A nanobody against a GINS family protein from Nitrosopumilaceae

The starting design was a 117-residue nanobody (VHH) modelled against a helical face of a DNA replication complex GINS family protein from Nitrosopumilaceae. The target sequence may represent a single domain of that protein.

Target sequence: MENIKELIEEINSRKPKDYEKMSIKEVSNELHKVMEFEQMIVKKIKLFEDDHQEPDLIKYAKMIYKKIIERETSLIQETYLKKIDSQYLNS

Starting nanobody: EVQLVESGGGLVQPGGSLRLSCVGSGRPLEDYVLGWYRQAPGQEPEFLARILLGGILRYADSVKGRFTISRDLAKSTVYLQMDYLKPEDTAVYYCNAVNLREQTQAWGQGTQVTVSS

The predicted pose of the binder on its target:
């Protein structure tokens, strides 16, 4: 089983993708992937919390994953909606 | 499939306020990006406001500071509070729900807002 420090490294290693170059379908799939990643992070944080791992790192991990997920999902959603609005307004 | 019904439109004097409601049924609204648009006769539809998944709010510059989007998921309702209304706000107002995973969207029937002295 991984530990909280390894999880923090995994969260911090995430890099934004170039969603503007993706199709609408690909962008939608990216949103699904980010939501699955969030579910996995939440489960692992709970396991480490129940295992009484370093409480300050648990708190830190909760803060950083929420910021990263919010940033990624908002970017994906805005890109998707921009593509849809462009199609709607140009029709 | 989600179905949307707007209400709360009407005639209001300049400087007045109005609150639009949009009730969704068939699917939980928490799964949708929710928004408001308007269209005046002979004009293109105009985006006004939306709530992204995760609760993030976005507004068009033309209504920032005057309009407020909100939702009550327990009531399956999204709202548009409109303050300091101007004659230029006269239009049919539509609510919209987008499911990014299914690549679907739904629109309400529209509600007329008329701002006239």
């Amino acid at each position: 089983m991984e530990n909280i420090k390894e999880l923090i490294e995994e969260i911090n290693s995430r890099k934004p993708k170039d969603y503007e170059k993706m199709s609408i379908k690909e962008v939608s799939n990216e949103l699904h992937k980010v939501m699955e990643f969030e579910q996995m992070i939440v489960k692992k944080i709970k396991l480490f919390e129940d295992d009484h791992q370093e409480p300050d790192l648990i708190k830190y991990a909760k803060m950083i994953y929420k910021k990263i997920i919010e940033r990624e999902t908002s970017l994906i959603q805005e890109t998707y909606l921009k593509k849809i609005d462009s199609q709607y307004l140009n029709s | 499939e989600v179905q949307l019904v707007e209400s709360g439109g009407g005639l209001v004097q300049p400087g007045g306020s109005l609150r639009l409601s949009c009730v969704g049924s068939g699917r939980p609204l928490e799964d949708y990006v929710l928004g408001w648009y308007r269209q005046a006769p002979g004009q293109e539809p105009e985006f006004l406001a939306r709530i992204l998944l995760g609760g993030i709010l976005r507004y068009a510059d033309s209504v920032k500071g005057r309009f407020t989007i909100s939702r009550d998921l327990a009531k399956s309702t999204v709202y548009l509070q409109m303050d300091y209304l101007k004659p230029e706000d006269t239009a049919v107002y539509y609510c919209n729900a987008v499911n990014l995973r299914e690549q679907t969207q739904a629109w309400g029937q529209g509600t007329q807002v008329t701002v006239s002295s």

Residues are numbered sequentially along each chain, not by an antibody scheme. The nanobody's CDR3 lay across the target's Lys25, Ser28, Leu31, Gln77, Tyr80, Leu81 and Ile84, while CDR2 ran alongside Glu70, Ser74, Gln77 and Glu78 and reached Leu81 and Asp85. Val33 of CDR1 rested on the target's Leu81, and framework residues met its Asp85, Tyr88 and Leu89.

None of these binders was made or assayed, and all structures and binding effects are computed predictions. A script chose the replacements, making each on the best design so far, called the running best.

Trial 1. Methionine was put in place of the binder's Leu52, a CDR2 residue that lay against the target's Ser74 and Gln77. With this replacement, the binder was predicted to bind the target worse, and leucine stayed. The variant could not be placed on the target with confidence, so its contacts are unknown. A longer, more flexible chain may have fitted this spot less well than leucine.

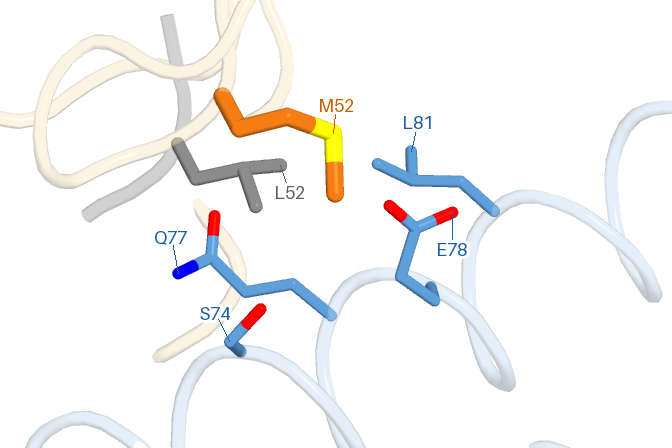
Methionine in place of Leu52, with the old side chain in gray, the new one in orange and the target's Ser74, Gln77, Glu78 and Leu81 in blue. Here and below, any dashes link polar atoms that lie close in one sampled model; the text follows the consensus of the predictions, so the two can differ.

Trial 2. Serine went in place of Leu100 in CDR3. The leucine had touched the target's Leu31, Gln77 and Tyr80, and its backbone had hydrogen-bonded to the target's Ser28. As a result of the replacement, much predicted affinity was lost, and the variant was dropped. No reliable model of the complex emerged. A polar hydroxyl was probably a poor partner for the greasy surfaces of Leu31 and Tyr80.

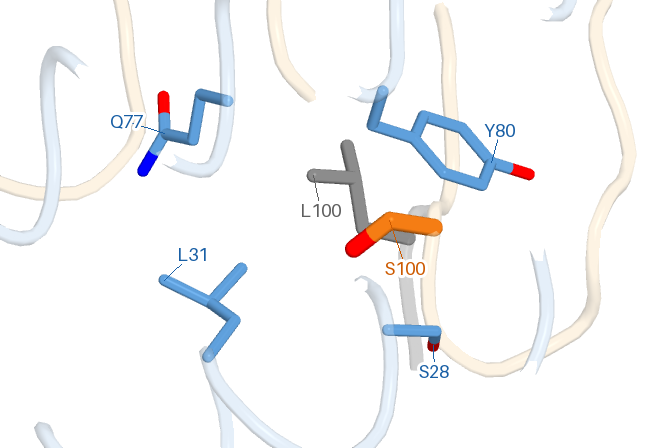
Serine in place of Leu100, with the target's Ser28, Leu31, Gln77 and Tyr80.

Trial 3. Glutamate was tried in place of Leu53 in CDR2, which met the target's Gln77 through both packing and a backbone hydrogen bond. The predicted effect on binding was negative, so leucine was kept. The binding arrangement was again too uncertain to read. One plausible reason is that a carboxylate is costly to shield from water where no positive partner compensates for it.

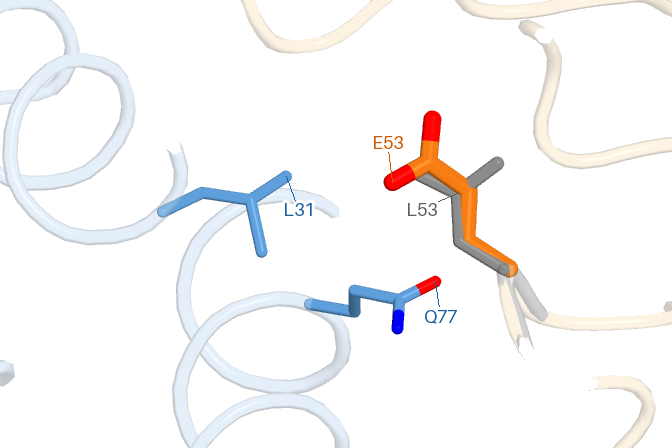
Glutamate in place of Leu53, with the target's Leu31 and Gln77.

Trial 4. Leucine was put in place of Arg101, a CDR3 residue that only grazed the target's Ser28 and His32. The variant's predicted affinity was higher, and it became the running best. Leu101 settled against the target's Leu31, His32 and Met35, with a backbone hydrogen bond to His32. Elsewhere, the binder's Tyr37 and Gln103 gained packing against the target's Asp85 and Ser28 respectively, while its Leu52 drew away from Ser74. The gain probably came from covering a largely nonpolar patch that the charged arginine had left unused.

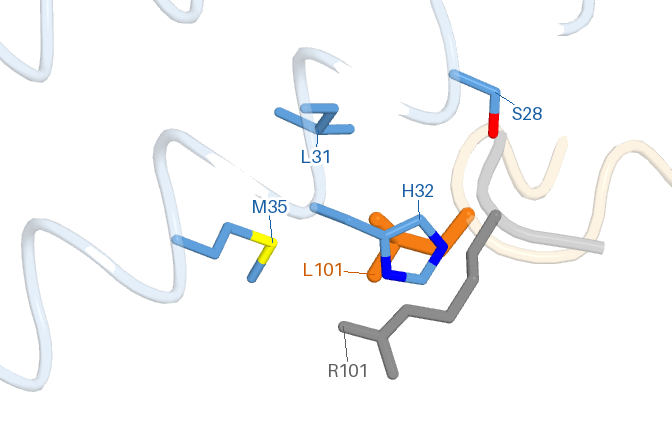
Leucine in place of Arg101, with the target's Ser28, Leu31, His32 and Met35.

Trial 5. Arginine went in place of Gln105 in CDR3, which had only slight contact with the target's Ile84. Following the replacement, the target was expected to be bound about as well as by the running best, which stayed unchanged. The arginine merely brushed the target's Ile84 and Tyr88. Neither side chain appeared to engage enough surface to matter in this setting.

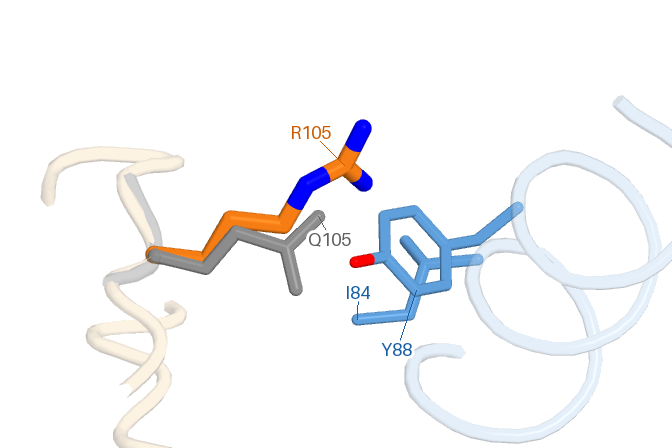
Arginine in place of Gln105, with the target's Ile84 and Tyr88.

Trial 6. Valine was tried in place of Ile56, a CDR2 residue in light contact with the target's Glu70 and Ser74. With valine there, the binder was predicted to bind about equally well, and isoleucine was retained. Val56 rested against Glu70. The two β-branched side chains differ by one carbon, which seemed to count for little at this polar edge of the site.

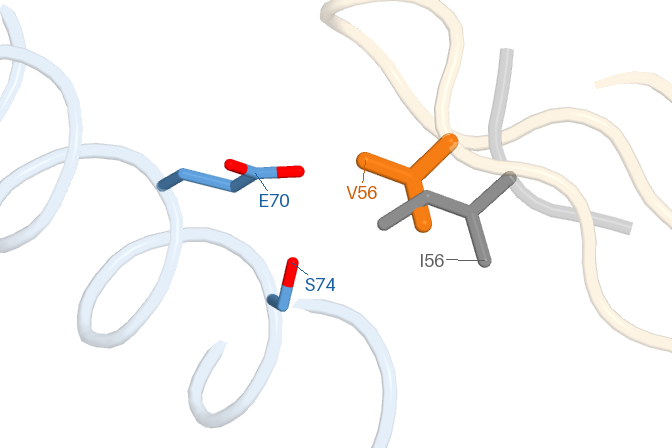
Valine in place of Ile56, with the target's Glu70 and Ser74.

Trial 7. Alanine was put in place of Leu100, which still touched the target's Leu31, Gln77 and Tyr80 and bonded to Ser28 through its backbone. Predicted affinity was neither clearly gained nor lost, and the replacement was not carried forward. Alanine kept the Ser28 bond and the Tyr80 contact but no longer reached Leu31 or Gln77. The binder's Leu52 regained the target's Ser74, while its Tyr37 and Arg50 lost their hold on Asp85. Set beside the serine result, this suggested that nonpolar character mattered more than bulk at position 100. The comparison was imperfect, however, because the neighbouring Leu101 was now present and may have cushioned the change.

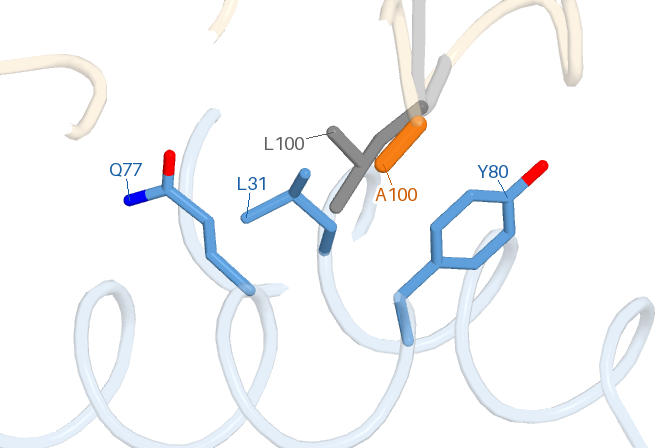
Alanine in place of Leu100, with the target's Leu31, Gln77 and Tyr80.

Trial 8. Isoleucine went in place of Leu101, which covered the target's Leu31, His32 and Met35 and made a backbone hydrogen bond to His32. The computed effect on binding was negative, and leucine stayed. Ile101 still touched Leu31 and His32 but fell short of Met35, and its backbone bonded to the target's Ser28 instead. The binder's Val98 also lost contact with the target's Ile84. Leucine branches farther from the backbone than its isomer, which probably let it cover more of the patch.

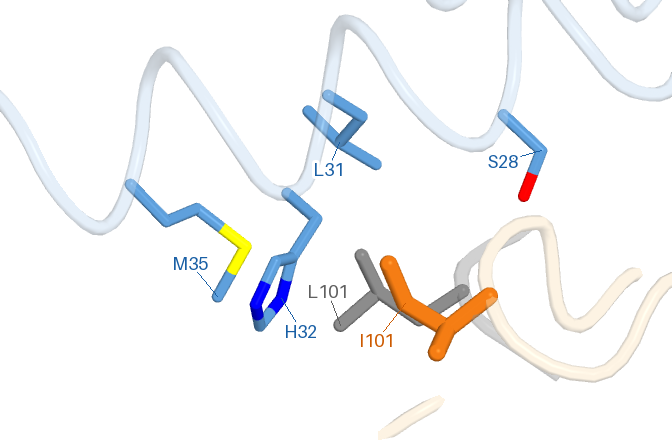
Isoleucine in place of Leu101, with the target's Ser28, Leu31, His32 and Met35.

Trial 9. Valine was tried in place of Leu52, which at this stage lay against the target's Gln77. This variant had lower predicted affinity than the running best and was set aside. Valine only skimmed the target's Gln77 and Leu81. Since the longer methionine had also fared worse, the position appeared to need leucine's particular reach and shape as well as its hydrophobicity.

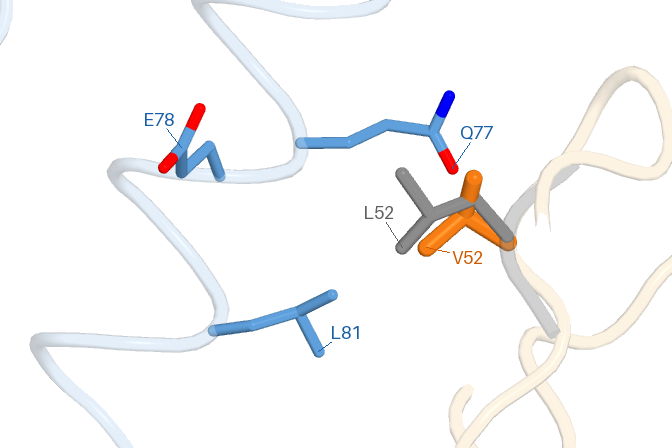
Valine in place of Leu52, with the target's Gln77, Glu78 and Leu81.

Trial 10. Glutamate was put in place of Arg58 in CDR2, which lay against the target's Glu78 and formed a salt bridge with it. Following the replacement, the target was predicted to be bound worse than by the running best, so arginine remained. The new carboxylate sat close to that of Glu78. Exchanging an attraction for a repulsion was the likely cause.

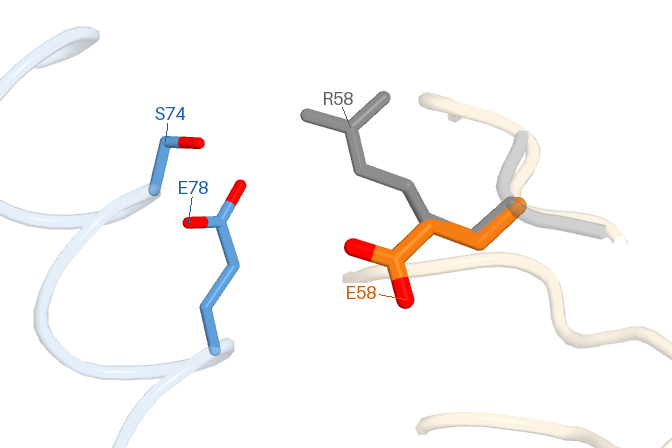
Glutamate in place of Arg58, with the target's Ser74 and Glu78.

Trial 11. Leucine went in place of Arg50 in CDR2, which touched the target's Leu81 and formed a salt bridge with its Asp85. With this replacement, the binder was expected to bind about equally well, and the running best stood. Leu50 kept the Leu81 contact, but the salt bridge was gone, as were the hydrogen bond and packing between the binder's Tyr37 and Asp85. Those polar links may have added little net benefit, since their groups also interact well with water, or leucine's nonpolar contact may have offset the loss.

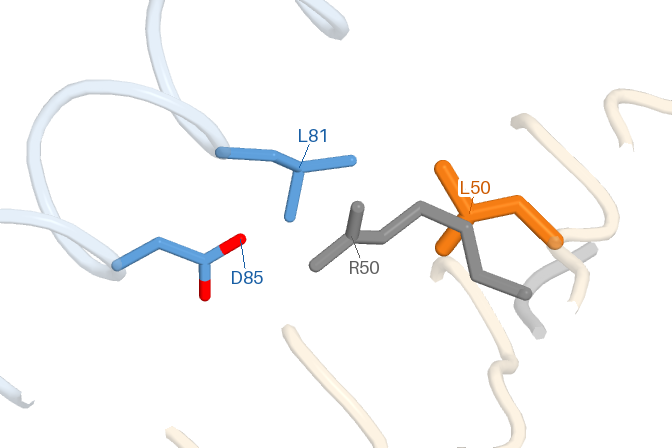
Leucine in place of Arg50, with the target's Leu81 and Asp85.

Trial 12. Isoleucine was tried in place of Gln103, a CDR3 residue lying against the target's Lys25, Ser28 and Tyr80. As a result, predicted affinity was gained, and this design became the running best. Ile103 touched Lys25 and Ser28 but not Tyr80, so the contacts alone did not explain the improvement. A compact hydrophobic group may have suited the carbon stem of Lys25 better than a flexible amide did.

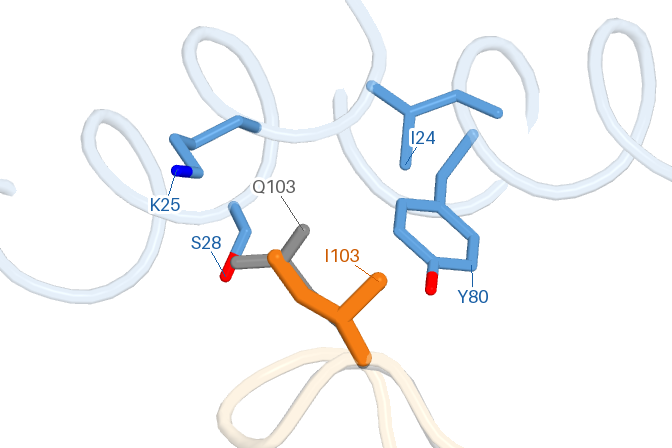
Isoleucine in place of Gln103, with the target's Ile24, Lys25, Ser28 and Tyr80.

Trial 13. Aspartate was put in place of Val98 in CDR3, which sat against the target's Tyr80, Leu81 and Ile84. The predicted effect on binding was about neutral, and valine was kept. Asp98 touched Tyr80 and hydrogen-bonded to it, but left Leu81 and Ile84. The binder's Gln105 also bonded to Tyr80, and its Ile103 gained contact with the target's Ile24 and Tyr80. Meanwhile its Tyr37 and Trp107 lost packing against Asp85 and Tyr88 respectively. These gains and losses appeared to cancel.

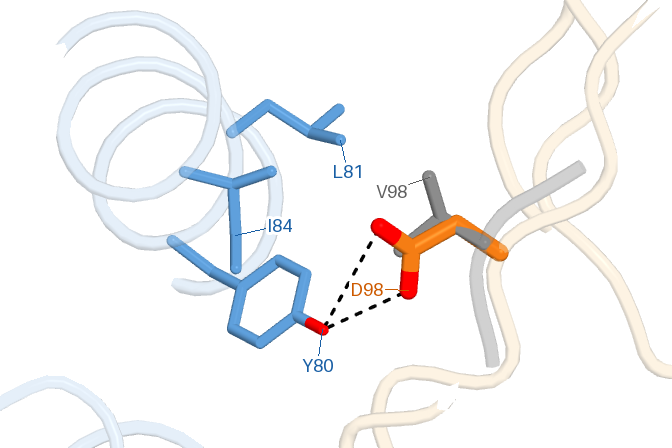
Aspartate in place of Val98, with the target's Tyr80, Leu81 and Ile84.

Trial 14. Lysine went in place of Ile103, which rested against the target's Lys25 and Ser28. The variant's computed affinity was lower than that of the running best, so isoleucine stayed. Lys103 touched both residues and Tyr80 as well, but a backbone hydrogen bond between the binder's Leu101 and the target's Ser28 disappeared. A positive charge beside Lys25 was probably unfavorable. Both lysine and glutamine had reached Tyr80 yet fared worse than isoleucine, suggesting that side-chain character mattered more here than reach.

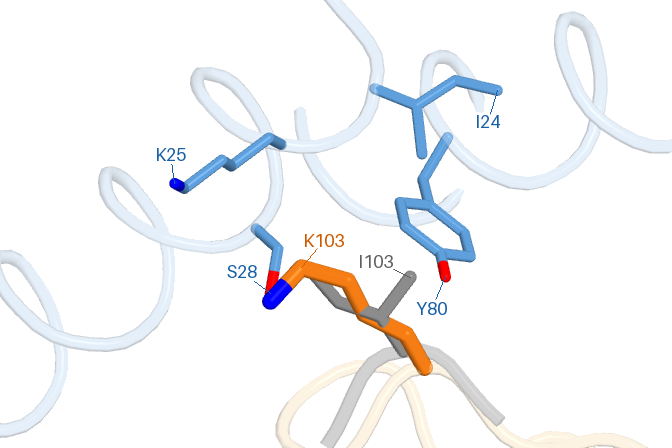
Lysine in place of Ile103, with the target's Ile24, Lys25, Ser28 and Tyr80.

Trial 15. Proline was tried in place of Leu100, which contacted the target's Leu31, Gln77 and Tyr80 and bonded to Ser28 through its backbone. Following the replacement, the target was predicted to be bound better, and the variant became the running best. Pro100 kept the Ser28 bond and the packing against Leu31 and Tyr80, giving up Gln77. The binder's Leu52 and Ile103 gained contact with the target's Ser74 and Tyr80 respectively, while its Arg58 lost packing against Glu78. Proline is nonpolar, like leucine and alanine, but its ring also restricts the backbone, which may have held CDR3 in a shape suited to binding.

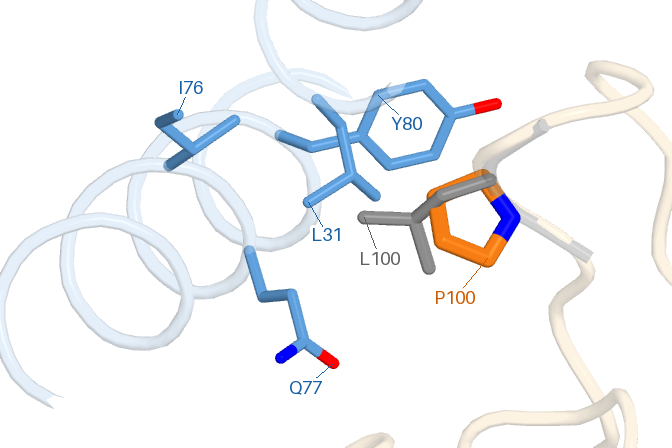
Proline in place of Leu100, with the target's Leu31, Ile76, Gln77 and Tyr80.

Trial 16. Arginine was put in place of Gln105 on the design now carrying Pro100 and Ile103, where the glutamine still only grazed the target's Ile84. With arginine there, the binder was predicted to bind about equally well, and glutamine remained. Arg105 likewise only brushed Ile84. Its charge had found no partner on the target, which probably explained the lack of effect.

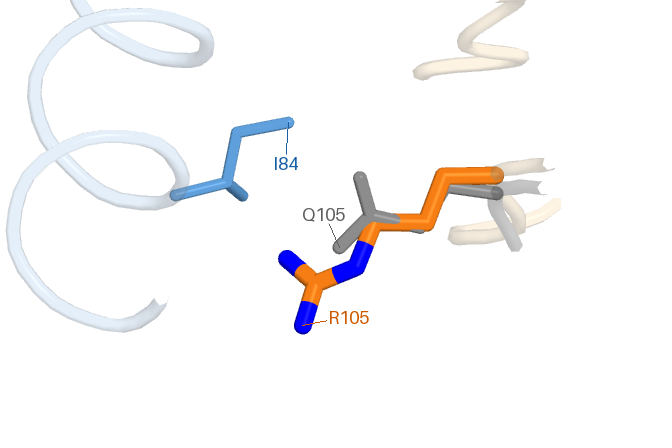
Arginine in place of Gln105, with the target's Ile84.

Trial 17. Leucine went in place of Thr104, a CDR3 residue in marginal contact with the target's Tyr80. Predicted affinity was neither gained nor lost to any clear degree, and threonine was retained. Leu104 had the same faint contact. The side chain seemed to lie too far from the target for added hydrophobic surface to help.

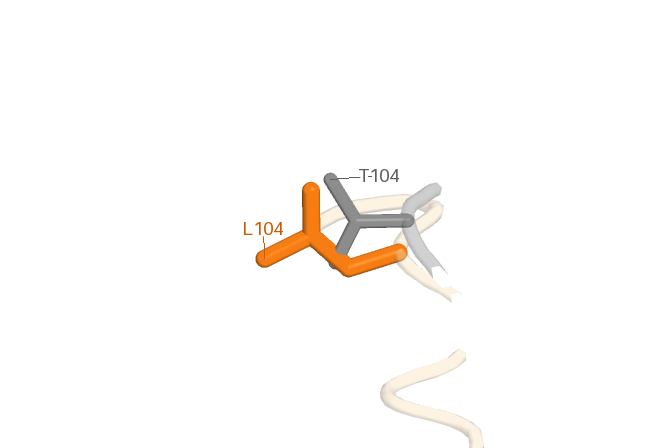
Leucine in place of Thr104, with no target residue close enough to be drawn.

Trial 18. Two CDR3 replacements were made together: aspartate in place of Val98, which then touched the target's Tyr80 and Leu81, and arginine in place of Gln105, which grazed its Ile84. Their combined effect on predicted binding was positive, and both were carried forward. Asp98 lay against Leu81, while Arg105 pressed against Ile84 and formed a salt bridge with the target's Asp85. The binder's Arg58 regained packing against the target's Glu78, and its Trp107 shifted from Tyr88 to Leu89. Each replacement had been neutral alone, although aspartate had been tried only before Pro100 was introduced, so neither can take sole credit. The aspartate may have helped orient the arginine toward Asp85.

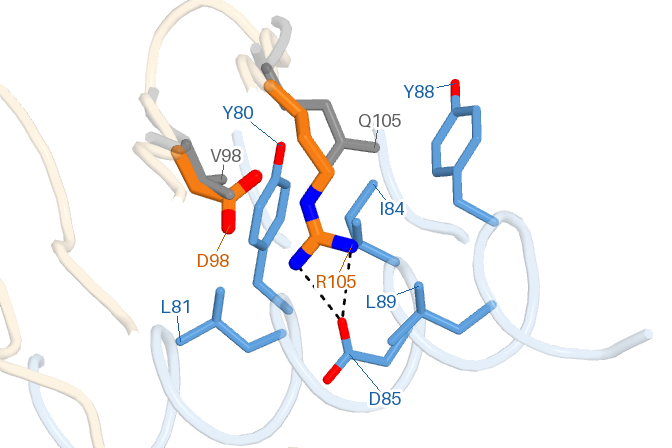
Aspartate in place of Val98 and arginine in place of Gln105, with the target's Tyr80, Leu81, Ile84, Asp85, Tyr88 and Leu89.

The design from trial 18 was the best overall. It differed from the start by Asp98, Pro100, Leu101, Ile103 and Arg105, all in CDR3. It was predicted to bind far better than the starting nanobody, and its interface was modelled with confidence.

Final nanobody: EVQLVESGGGLVQPGGSLRLSCVGSGRPLEDYVLGWYRQAPGQEPEFLARILLGGILRYADSVKGRFTISRDLAKSTVYLQMDYLKPEDTAVYYCNADNPLEITRAWGQGTQVTVSS

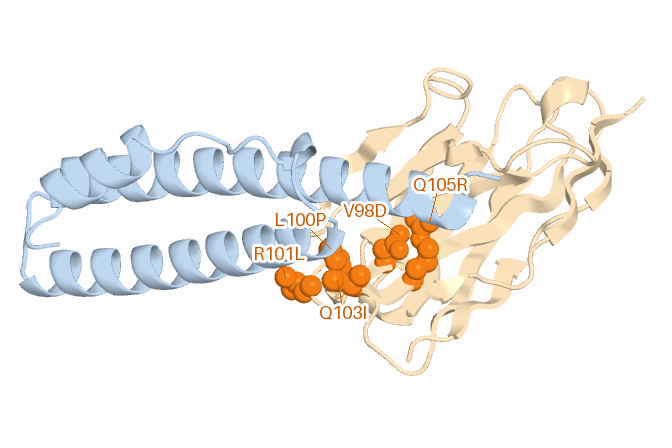
The whole final complex, with the target in pale blue, the binder in pale orange and the side chains that differ from the start as orange spheres.

For this target, the predictions favored a CDR3 with well-fitted nonpolar side chains at binder positions 100, 101 and 103. Proline at 100 met the target's Leu31 and Tyr80, leucine at 101 covered Leu31, His32 and Met35, and isoleucine at 103 lay among Ile24, Lys25, Ser28 and Tyr80. Backbone hydrogen bonds to Ser28 and His32 accompanied that packing. In CDR2, the predictions favored keeping leucines at 52 and 53 beside the target's Gln77, and arginine at 58 opposite Glu78. Arginine at 105, reaching the target's Asp85, was favored only in combination with aspartate at 98. The binder's Val33, Tyr37, Pro45 and Trp107 completed the interface around the target's Leu81, Asp85 and Leu89 but were never varied, while positions 50, 56 and 104 tolerated the replacements tried.

The predictions argued against serine at binder position 100, arginine or isoleucine at 101, glutamine or lysine at 103, methionine or valine at 52, and glutamate at 53 or 58.